Client: A lysine juts from the helical site on my target, small ribosomal subunit protein bS20c, and faces an aspartate on my nanobody. Residues are numbered sequentially along each chain.

The target is: MANTKSSKKRIKTNKRNRIQNNSYKSLIKSHEKKHLSLIKSSSEQTSKGDEETSNSQALLRASFSSVVSQIDKAVKKNIIHKNTAIRKKTNLFKKTFPTVN

The starting nanobody is: QVQLQESGGGLVQAGGSLKLSCTASGLTSPPTIMGWFRQIARKKREFVASIYDDGSSTNYLDSVKGRFIISRDDAKNTLYLQMNSLKPEDTAVYYCAALIALYTGSPDERGYYWGQGTQVTVSS

Folding the sequences together gives this model.
């Protein structure tokens, strides 16, 4: 049974128009780019043990989880291969949580 | 510069509900992620909930899952937290926060912002 595409989809289409012409791959790439920019944002305050820094890291972890979820959905929908998803998640993780020097 | 204003705090009985709002001003684009934190007296602020700019990718502190609902309305630049089934342990100052993508800012851009906080008190 096909979903009703008329009235409900018009509201969703306006959101899609903001990111229109993007495939699922382009959407994932956009969110990856946004997340990488947040790494800079969360490290803006580098003071020792600063509560502000700890809380910005919590938002960064939440952002990472959201991007990972989108990547996993793309695998489930056969938009990207499982191996591609693993590579994307591994690279994102390394950039988000770099090895301590 | 981005500024965040919280509202909707107050006193409520255990089992009750409260809806917090946070309005962002000074935006050049929607914040990539927004969230709520809370500070219980004499403790560190703890993460409560976050929502991505797609309006649906959310994360919750385990102890509030199923009771709290975060949402955002980018047309109004407003973040919400619907708090249901409130418990005395939810008593805290609640803070709105946002992380902004730096690639769109000025030379002296800040990447993240906090509100002033709003008190939520849940009586037993």

Consultant: Every structure and outcome here is a computed prediction, with no experiment behind it. Each design is built on and compared with the best so far, the incumbent.

Client: Do L to H at position 99, I to L at 100 and A to H at 101 strengthen or weaken the complex?

Consultant: They greatly weaken it in the prediction, leaving no reliable pose. In CDR3, L99 lies against target L38 and L59. Polar histidine may suit those leucines poorly, but the changes can't be separated.

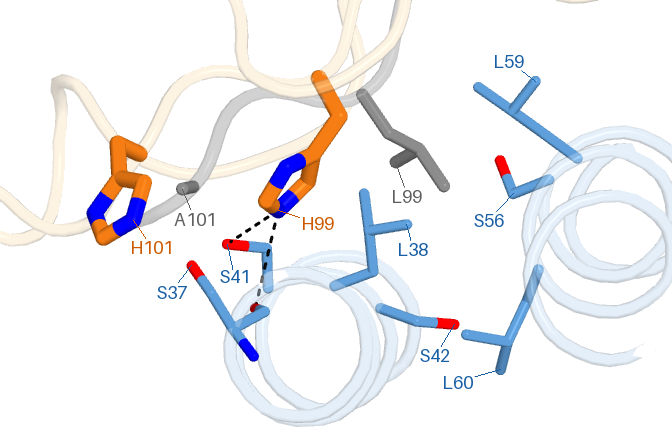
L to H at 99 and A to H at 101 near target L38 and L59, with old side chains gray, new ones orange and target residues blue. The close-ups each come from a single predicted structure, whose polar contacts are dashed; the text goes by what most predictions agree on, which may be fewer bonds.

Client: After Y to R at position 112, does binding go down?

Consultant: Yes, predicted binding falls. This CDR3 tyrosine touches target Q45 and S56 and hydrogen-bonds to E52. Arginine might seem a match for that glutamate, but no dependable pose emerges to explain the loss.

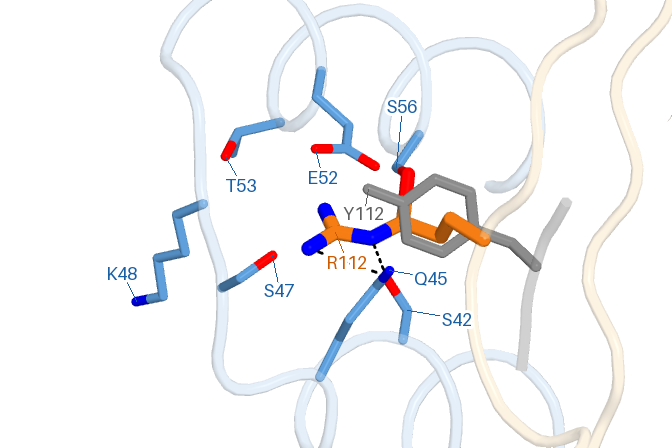
Y to R at 112, with target Q45, E52 and S56.

Client: How would N to H at position 59 change the interaction?

Consultant: It likely wouldn't, by the prediction. This CDR2 residue trades a hydrogen bond to target A62's backbone for contact with S65 and S66, apparently an even exchange. The start remains the incumbent.

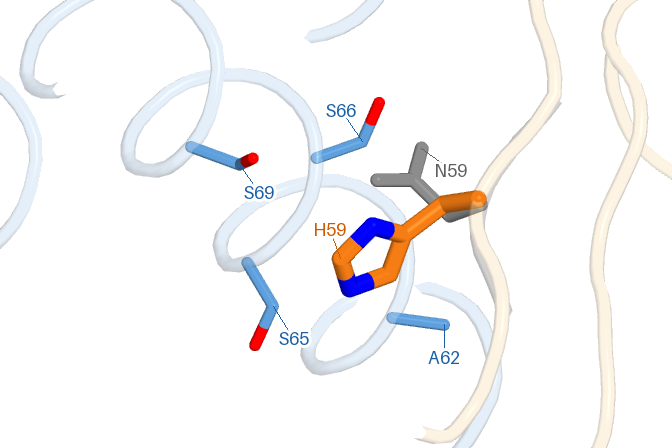
N to H at 59 near target A62, S65 and S66, with the old binder overlaid on the new pose.

Client: Do I to N at position 33, Y to P at 52 and L to F at 102 help or hurt?

Consultant: They hurt predicted binding, and placement becomes uncertain. Originally I33 meets target L38, L59 and S63, Y52 meets target H31 and S63, and L102 meets target S41. Lost nonpolar surface is a plausible cause.

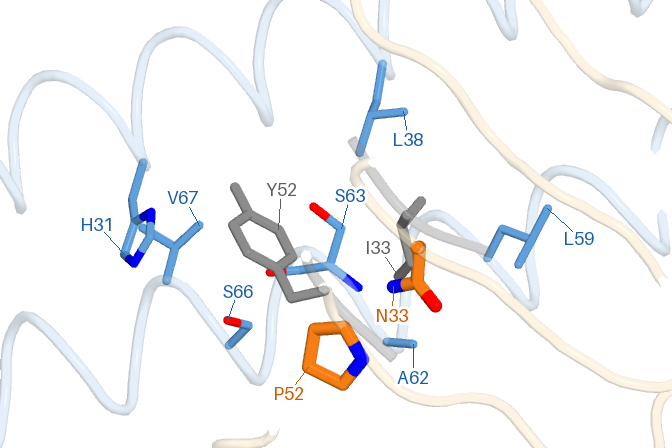
Y to P at 52 and I to N at 33, with target H31, L38 and S63.

Client: With L to I at position 99, G to D at 111 and Y to K at 112, does binding drop?

Consultant: Yes, steeply in the prediction, with no trustworthy pose. The design reshapes the side chain facing target L38 and L59 and adds charges near target S41 and E52. Any of these could be responsible.

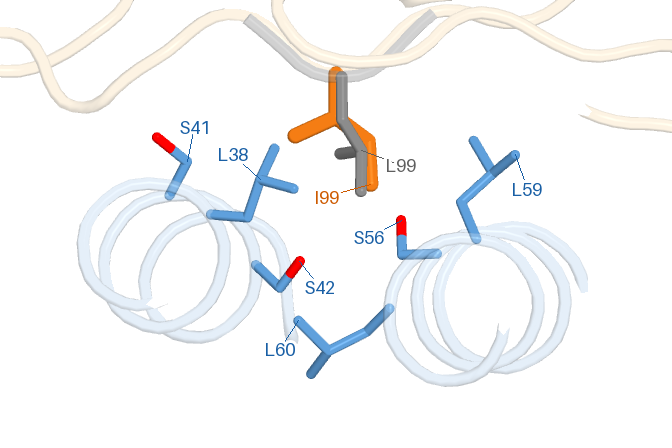
L to I at 99, with target L38, L59 and L60.

Client: What would S to G at position 57 do?

Consultant: It would strengthen predicted binding, making a new incumbent. The serine has no lasting contact, whereas glycine's backbone hydrogen-bonds to target S66. Binder S56 also reaches target H31, so CDR2 may settle closer.

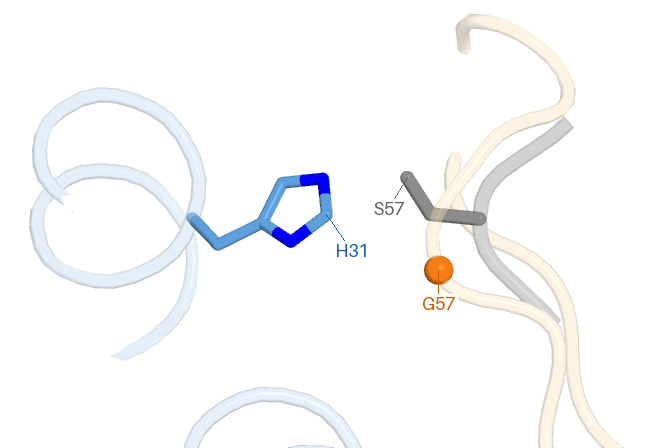
S to G at 57 near target H31, with the old binder overlaid on the new pose.

Client: Does Y to M at position 52 strengthen or weaken the complex?

Consultant: It weakens the modelled complex. In the incumbent, this CDR2 tyrosine lies against target H31, K34, S63 and S66 and hydrogen-bonds to S63. Methionine only touches S63, probably for want of a broad ring and hydroxyl.

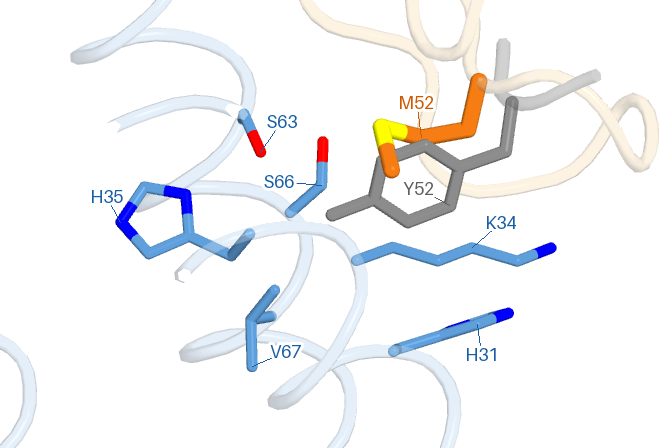
Y to M at 52, with target H31, K34, S63 and S66.

Client: After S to T at position 56, does binding go down?

Consultant: No, predicted binding rises, and threonine is carried forward. Either residue hydrogen-bonds to target H31, so the contacts don't explain the gain. The added methyl might steady the loop.

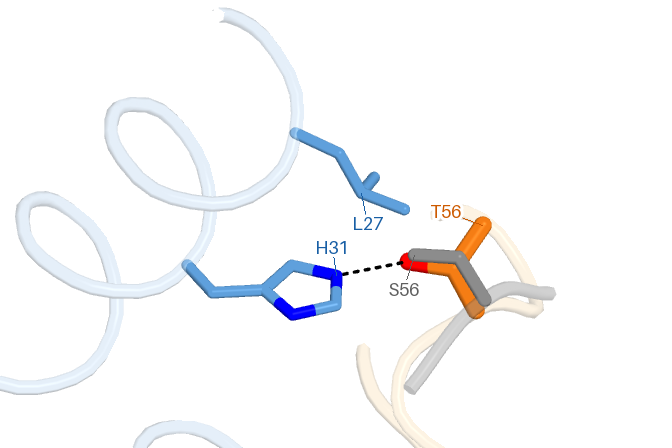
S to T at 56, with target L27 and H31.

Client: How would I to S at position 100, G to Y at 105 and Y to F at 112 affect things?

Consultant: Predicted binding stays about level, so the incumbent stands. S100 gains a backbone hydrogen bond to target S41, while Y105 finds no steady partner. F112 gives up the bond to target E52 but lies along Q45, N55, S56 and L59. Gains and losses may cancel.

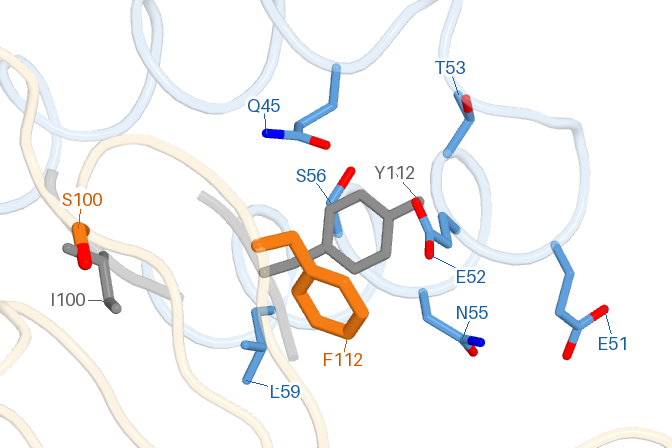
Y to F at 112 and I to S at 100, with target Q45, E52, N55 and L59.

Client: Does D to K at position 53 help or hurt?

Consultant: It hurts badly in the prediction. CDR2 loses its salt bridge to target K34, the pose moves, and binder T56 loses its bond to target H31. Facing lysine with lysine probably turns attraction into repulsion.

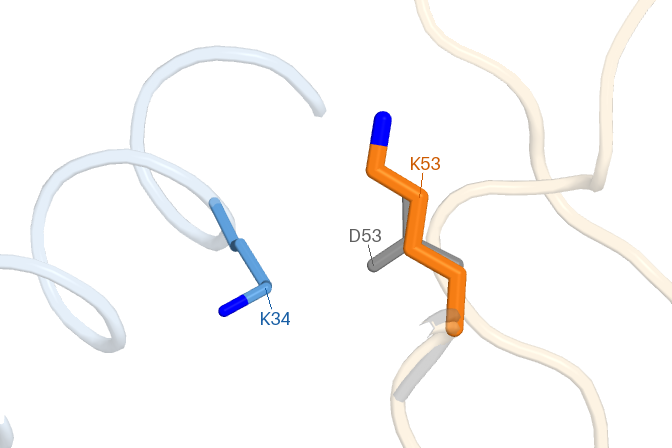
D to K at 53, with target K34.

Client: With G to Y at position 35, G to L at 57 and Y to S at 112, does binding fall?

Consultant: No, it is predicted to rise, and this becomes the incumbent. In CDR1, glycine only grazes target L59, whereas Y35 bonds to its backbone and covers L59 and A62. L57 swaps a backbone bond for packing against target H31, S66, V67 and Q70. S112 hydrogen-bonds to target Q45 in place of E52. Filling empty space probably helps, though the credit is shared.

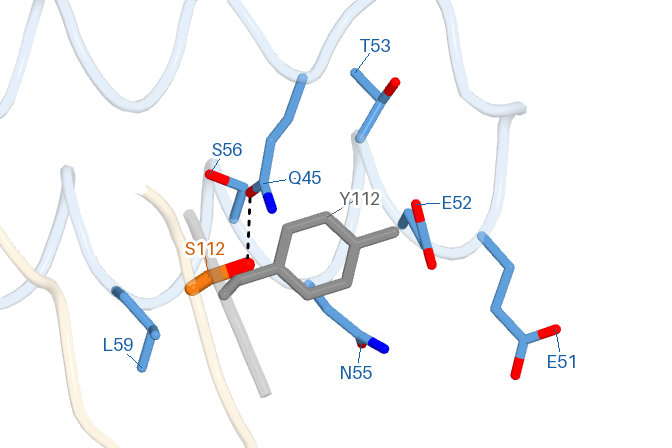
Y to S at 112, with target Q45, E52 and S56.

Client: How would Y to Q at position 35 change the interaction?

Consultant: It would weaken it, as modelled. Glutamine keeps the bond to target L59's backbone but loses A62, and binder N59 loses its bond to target S66. That suggests the ring matters beyond hydrogen bonding.

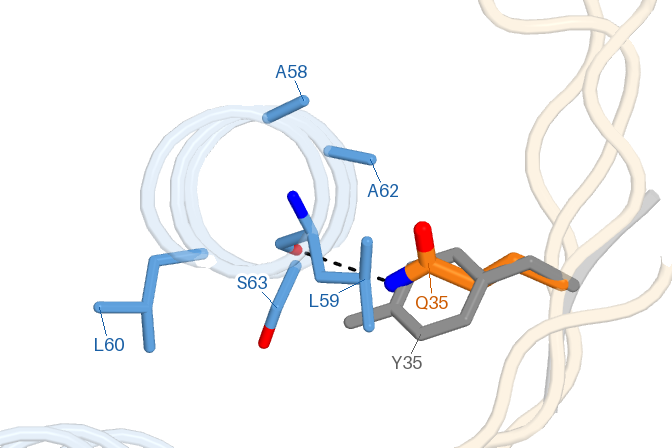
Y to Q at 35, with target L59 and A62.

Client: Do Y to D at position 35, L to I at 57 and Y to F at 103 strengthen or weaken the complex?

Consultant: They weaken it sharply in the prediction, and no convincing pose remains. Putting a charge where tyrosine covers target L59 and A62 looks costly, but the changes facing target V67 and S37 may contribute.

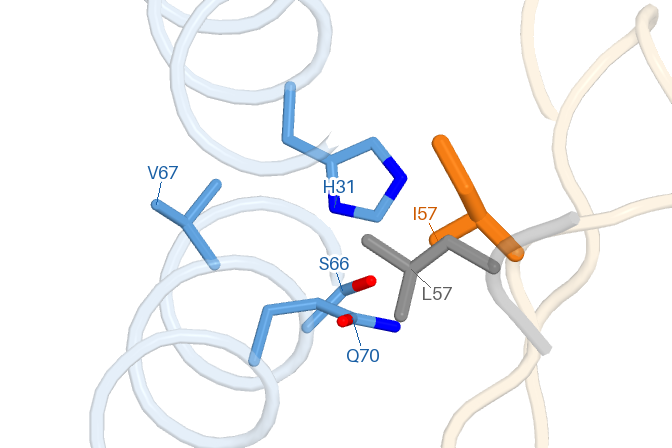
L to I at 57, with target H31, S66, V67 and Q70.

Client: After I to Q at position 33, does binding go down?

Consultant: Yes, predicted binding drops a long way. This CDR1 residue gains a hydrogen bond to target S63 but loses L38. The new bond seems a poor substitute for hydrophobic contact.

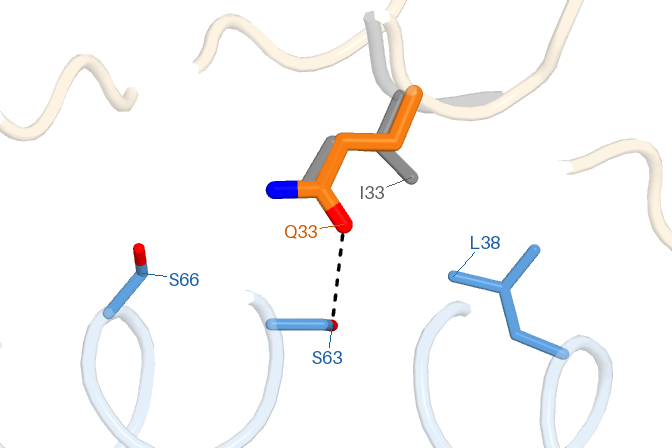
I to Q at 33, with target L38 and S63.

Client: What would T to I at position 32 do?

Consultant: It would lower predicted binding. Either residue rests against target K34 and L38, while distant binder S112 loses a bond to target Q45. The local contacts offer no clear reason.

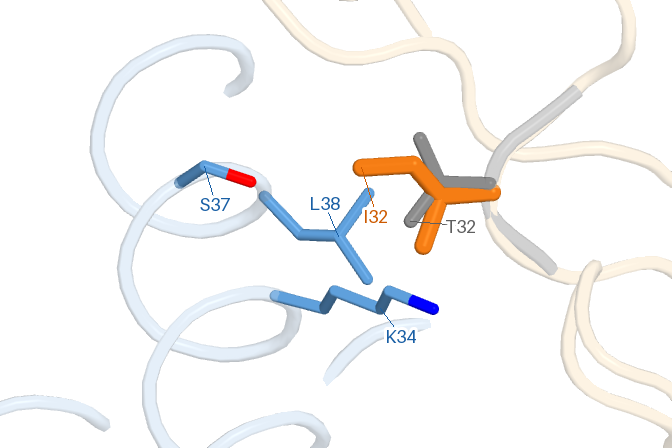
T to I at 32, with target K34 and L38.

Client: Do Y to R at position 52, L to Y at 99 and G to D at 111 help or hurt?

Consultant: They hurt greatly in the prediction, leaving placement unresolved. Arginine brings positive charge toward target K34, and tyrosine may crowd target L38, L59 and L60, where leucine fits. Neither idea is tested alone.

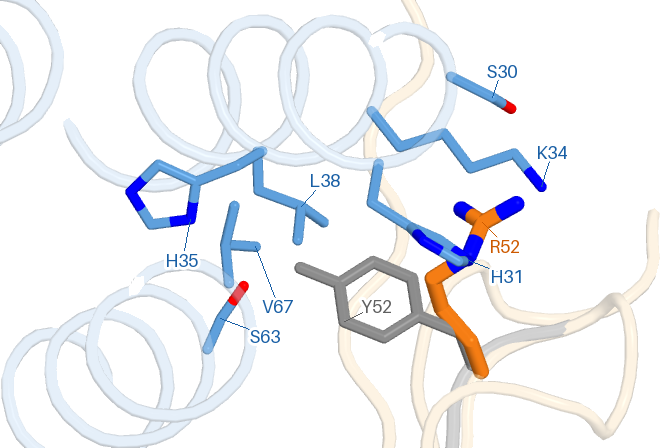
Y to R at 52 near target H31, K34 and S63, overlaid on the earlier design's pose.

Client: After Y to L at position 103, does binding drop?

Consultant: No, predicted binding holds about level, and the incumbent stays. Leucine touches target S37 as tyrosine does, so this CDR3 contact seems not to need a ring.

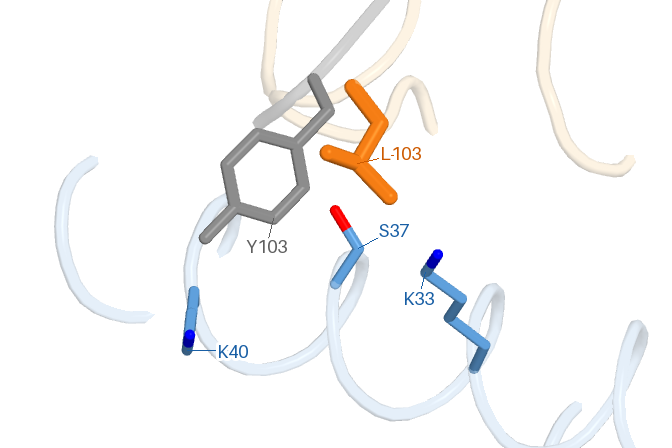
Y to L at 103, with target K33, S37 and K40.

Client: How would Y to N at position 52, A to V at 97 and A to P at 101 change the interaction?

Consultant: They would weaken it severely, as modelled, with no credible pose. The ring against target H31 and K34 goes, as do the alanines against target L59, S37 and L38. Lost packing, crowding or a bent CDR3 could each contribute.

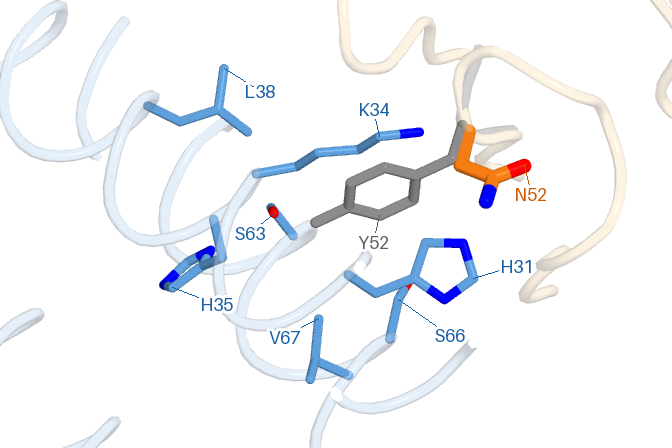
Y to N at 52 near target H31, K34 and S63, overlaid on the earlier design's pose.

Client: Do T to V at position 32, L to S at 57 and S to F at 112 strengthen or weaken the complex?

Consultant: They weaken it heavily in the prediction, and the pose is unreliable. Serine can't match leucine's reach across target H31 and V67, and phenylalanine has no hydroxyl for target Q45. An earlier design tolerates F112, so I can't single it out.

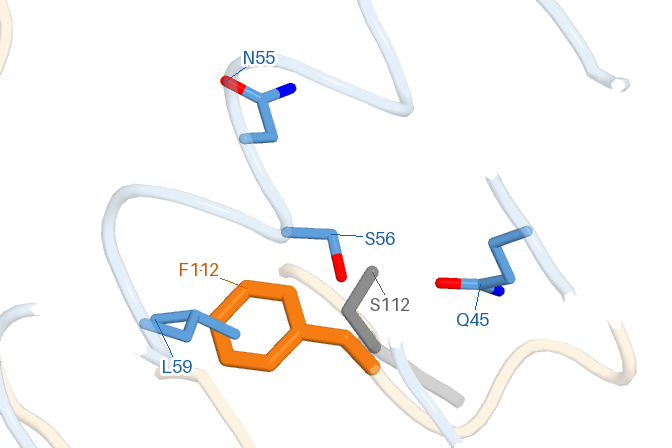
S to F at 112 near target Q45 and S56, overlaid on the earlier design's pose.

Client: Which design is best overall?

Consultant: The one carrying Y35, T56, L57 and S112. Its predicted binding is far better than the start's, with moderate confidence in the interface.

Its sequence is: QVQLQESGGGLVQAGGSLKLSCTASGLTSPPTIMYWFRQIARKKREFVASIYDDGTLTNYLDSVKGRFIISRDDAKNTLYLQMNSLKPEDTAVYYCAALIALYTGSPDERGSYWGQGTQVTVSS

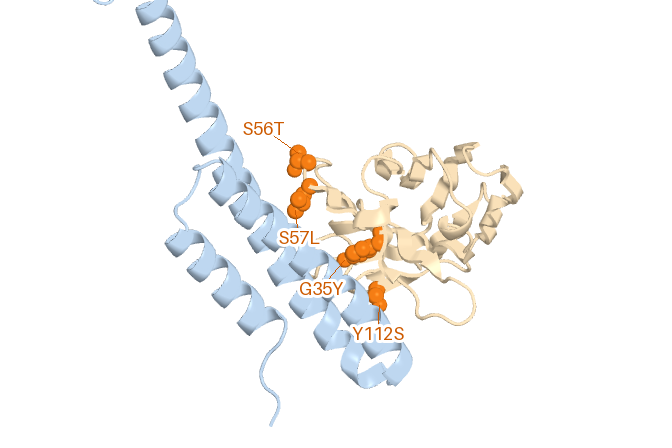
The whole final complex, target pale blue and binder pale orange, with side chains that differ from the start as orange spheres.

Client: What does this target want from a binder?

Consultant: The predictions favor nonpolar cover for target L38, L59 and A62, supplied by binder I33, Y35 and probably L99. Around target H31 and K34, they favor tyrosine at binder position 52, a negative charge at 53 and threonine at 56. Binder L57 near target V67 and S112 near target Q45 look useful, though their benefit is never isolated. Binder positions 59 and 103 tolerate the changes tried.

The predictions argue against lysine at binder position 53, glutamine at 33 or 35, methionine at 52, isoleucine at 32 and arginine at 112. Above all, they favor preserving the salt bridge and the hydrophobic packing, even when a change offers a new hydrogen bond.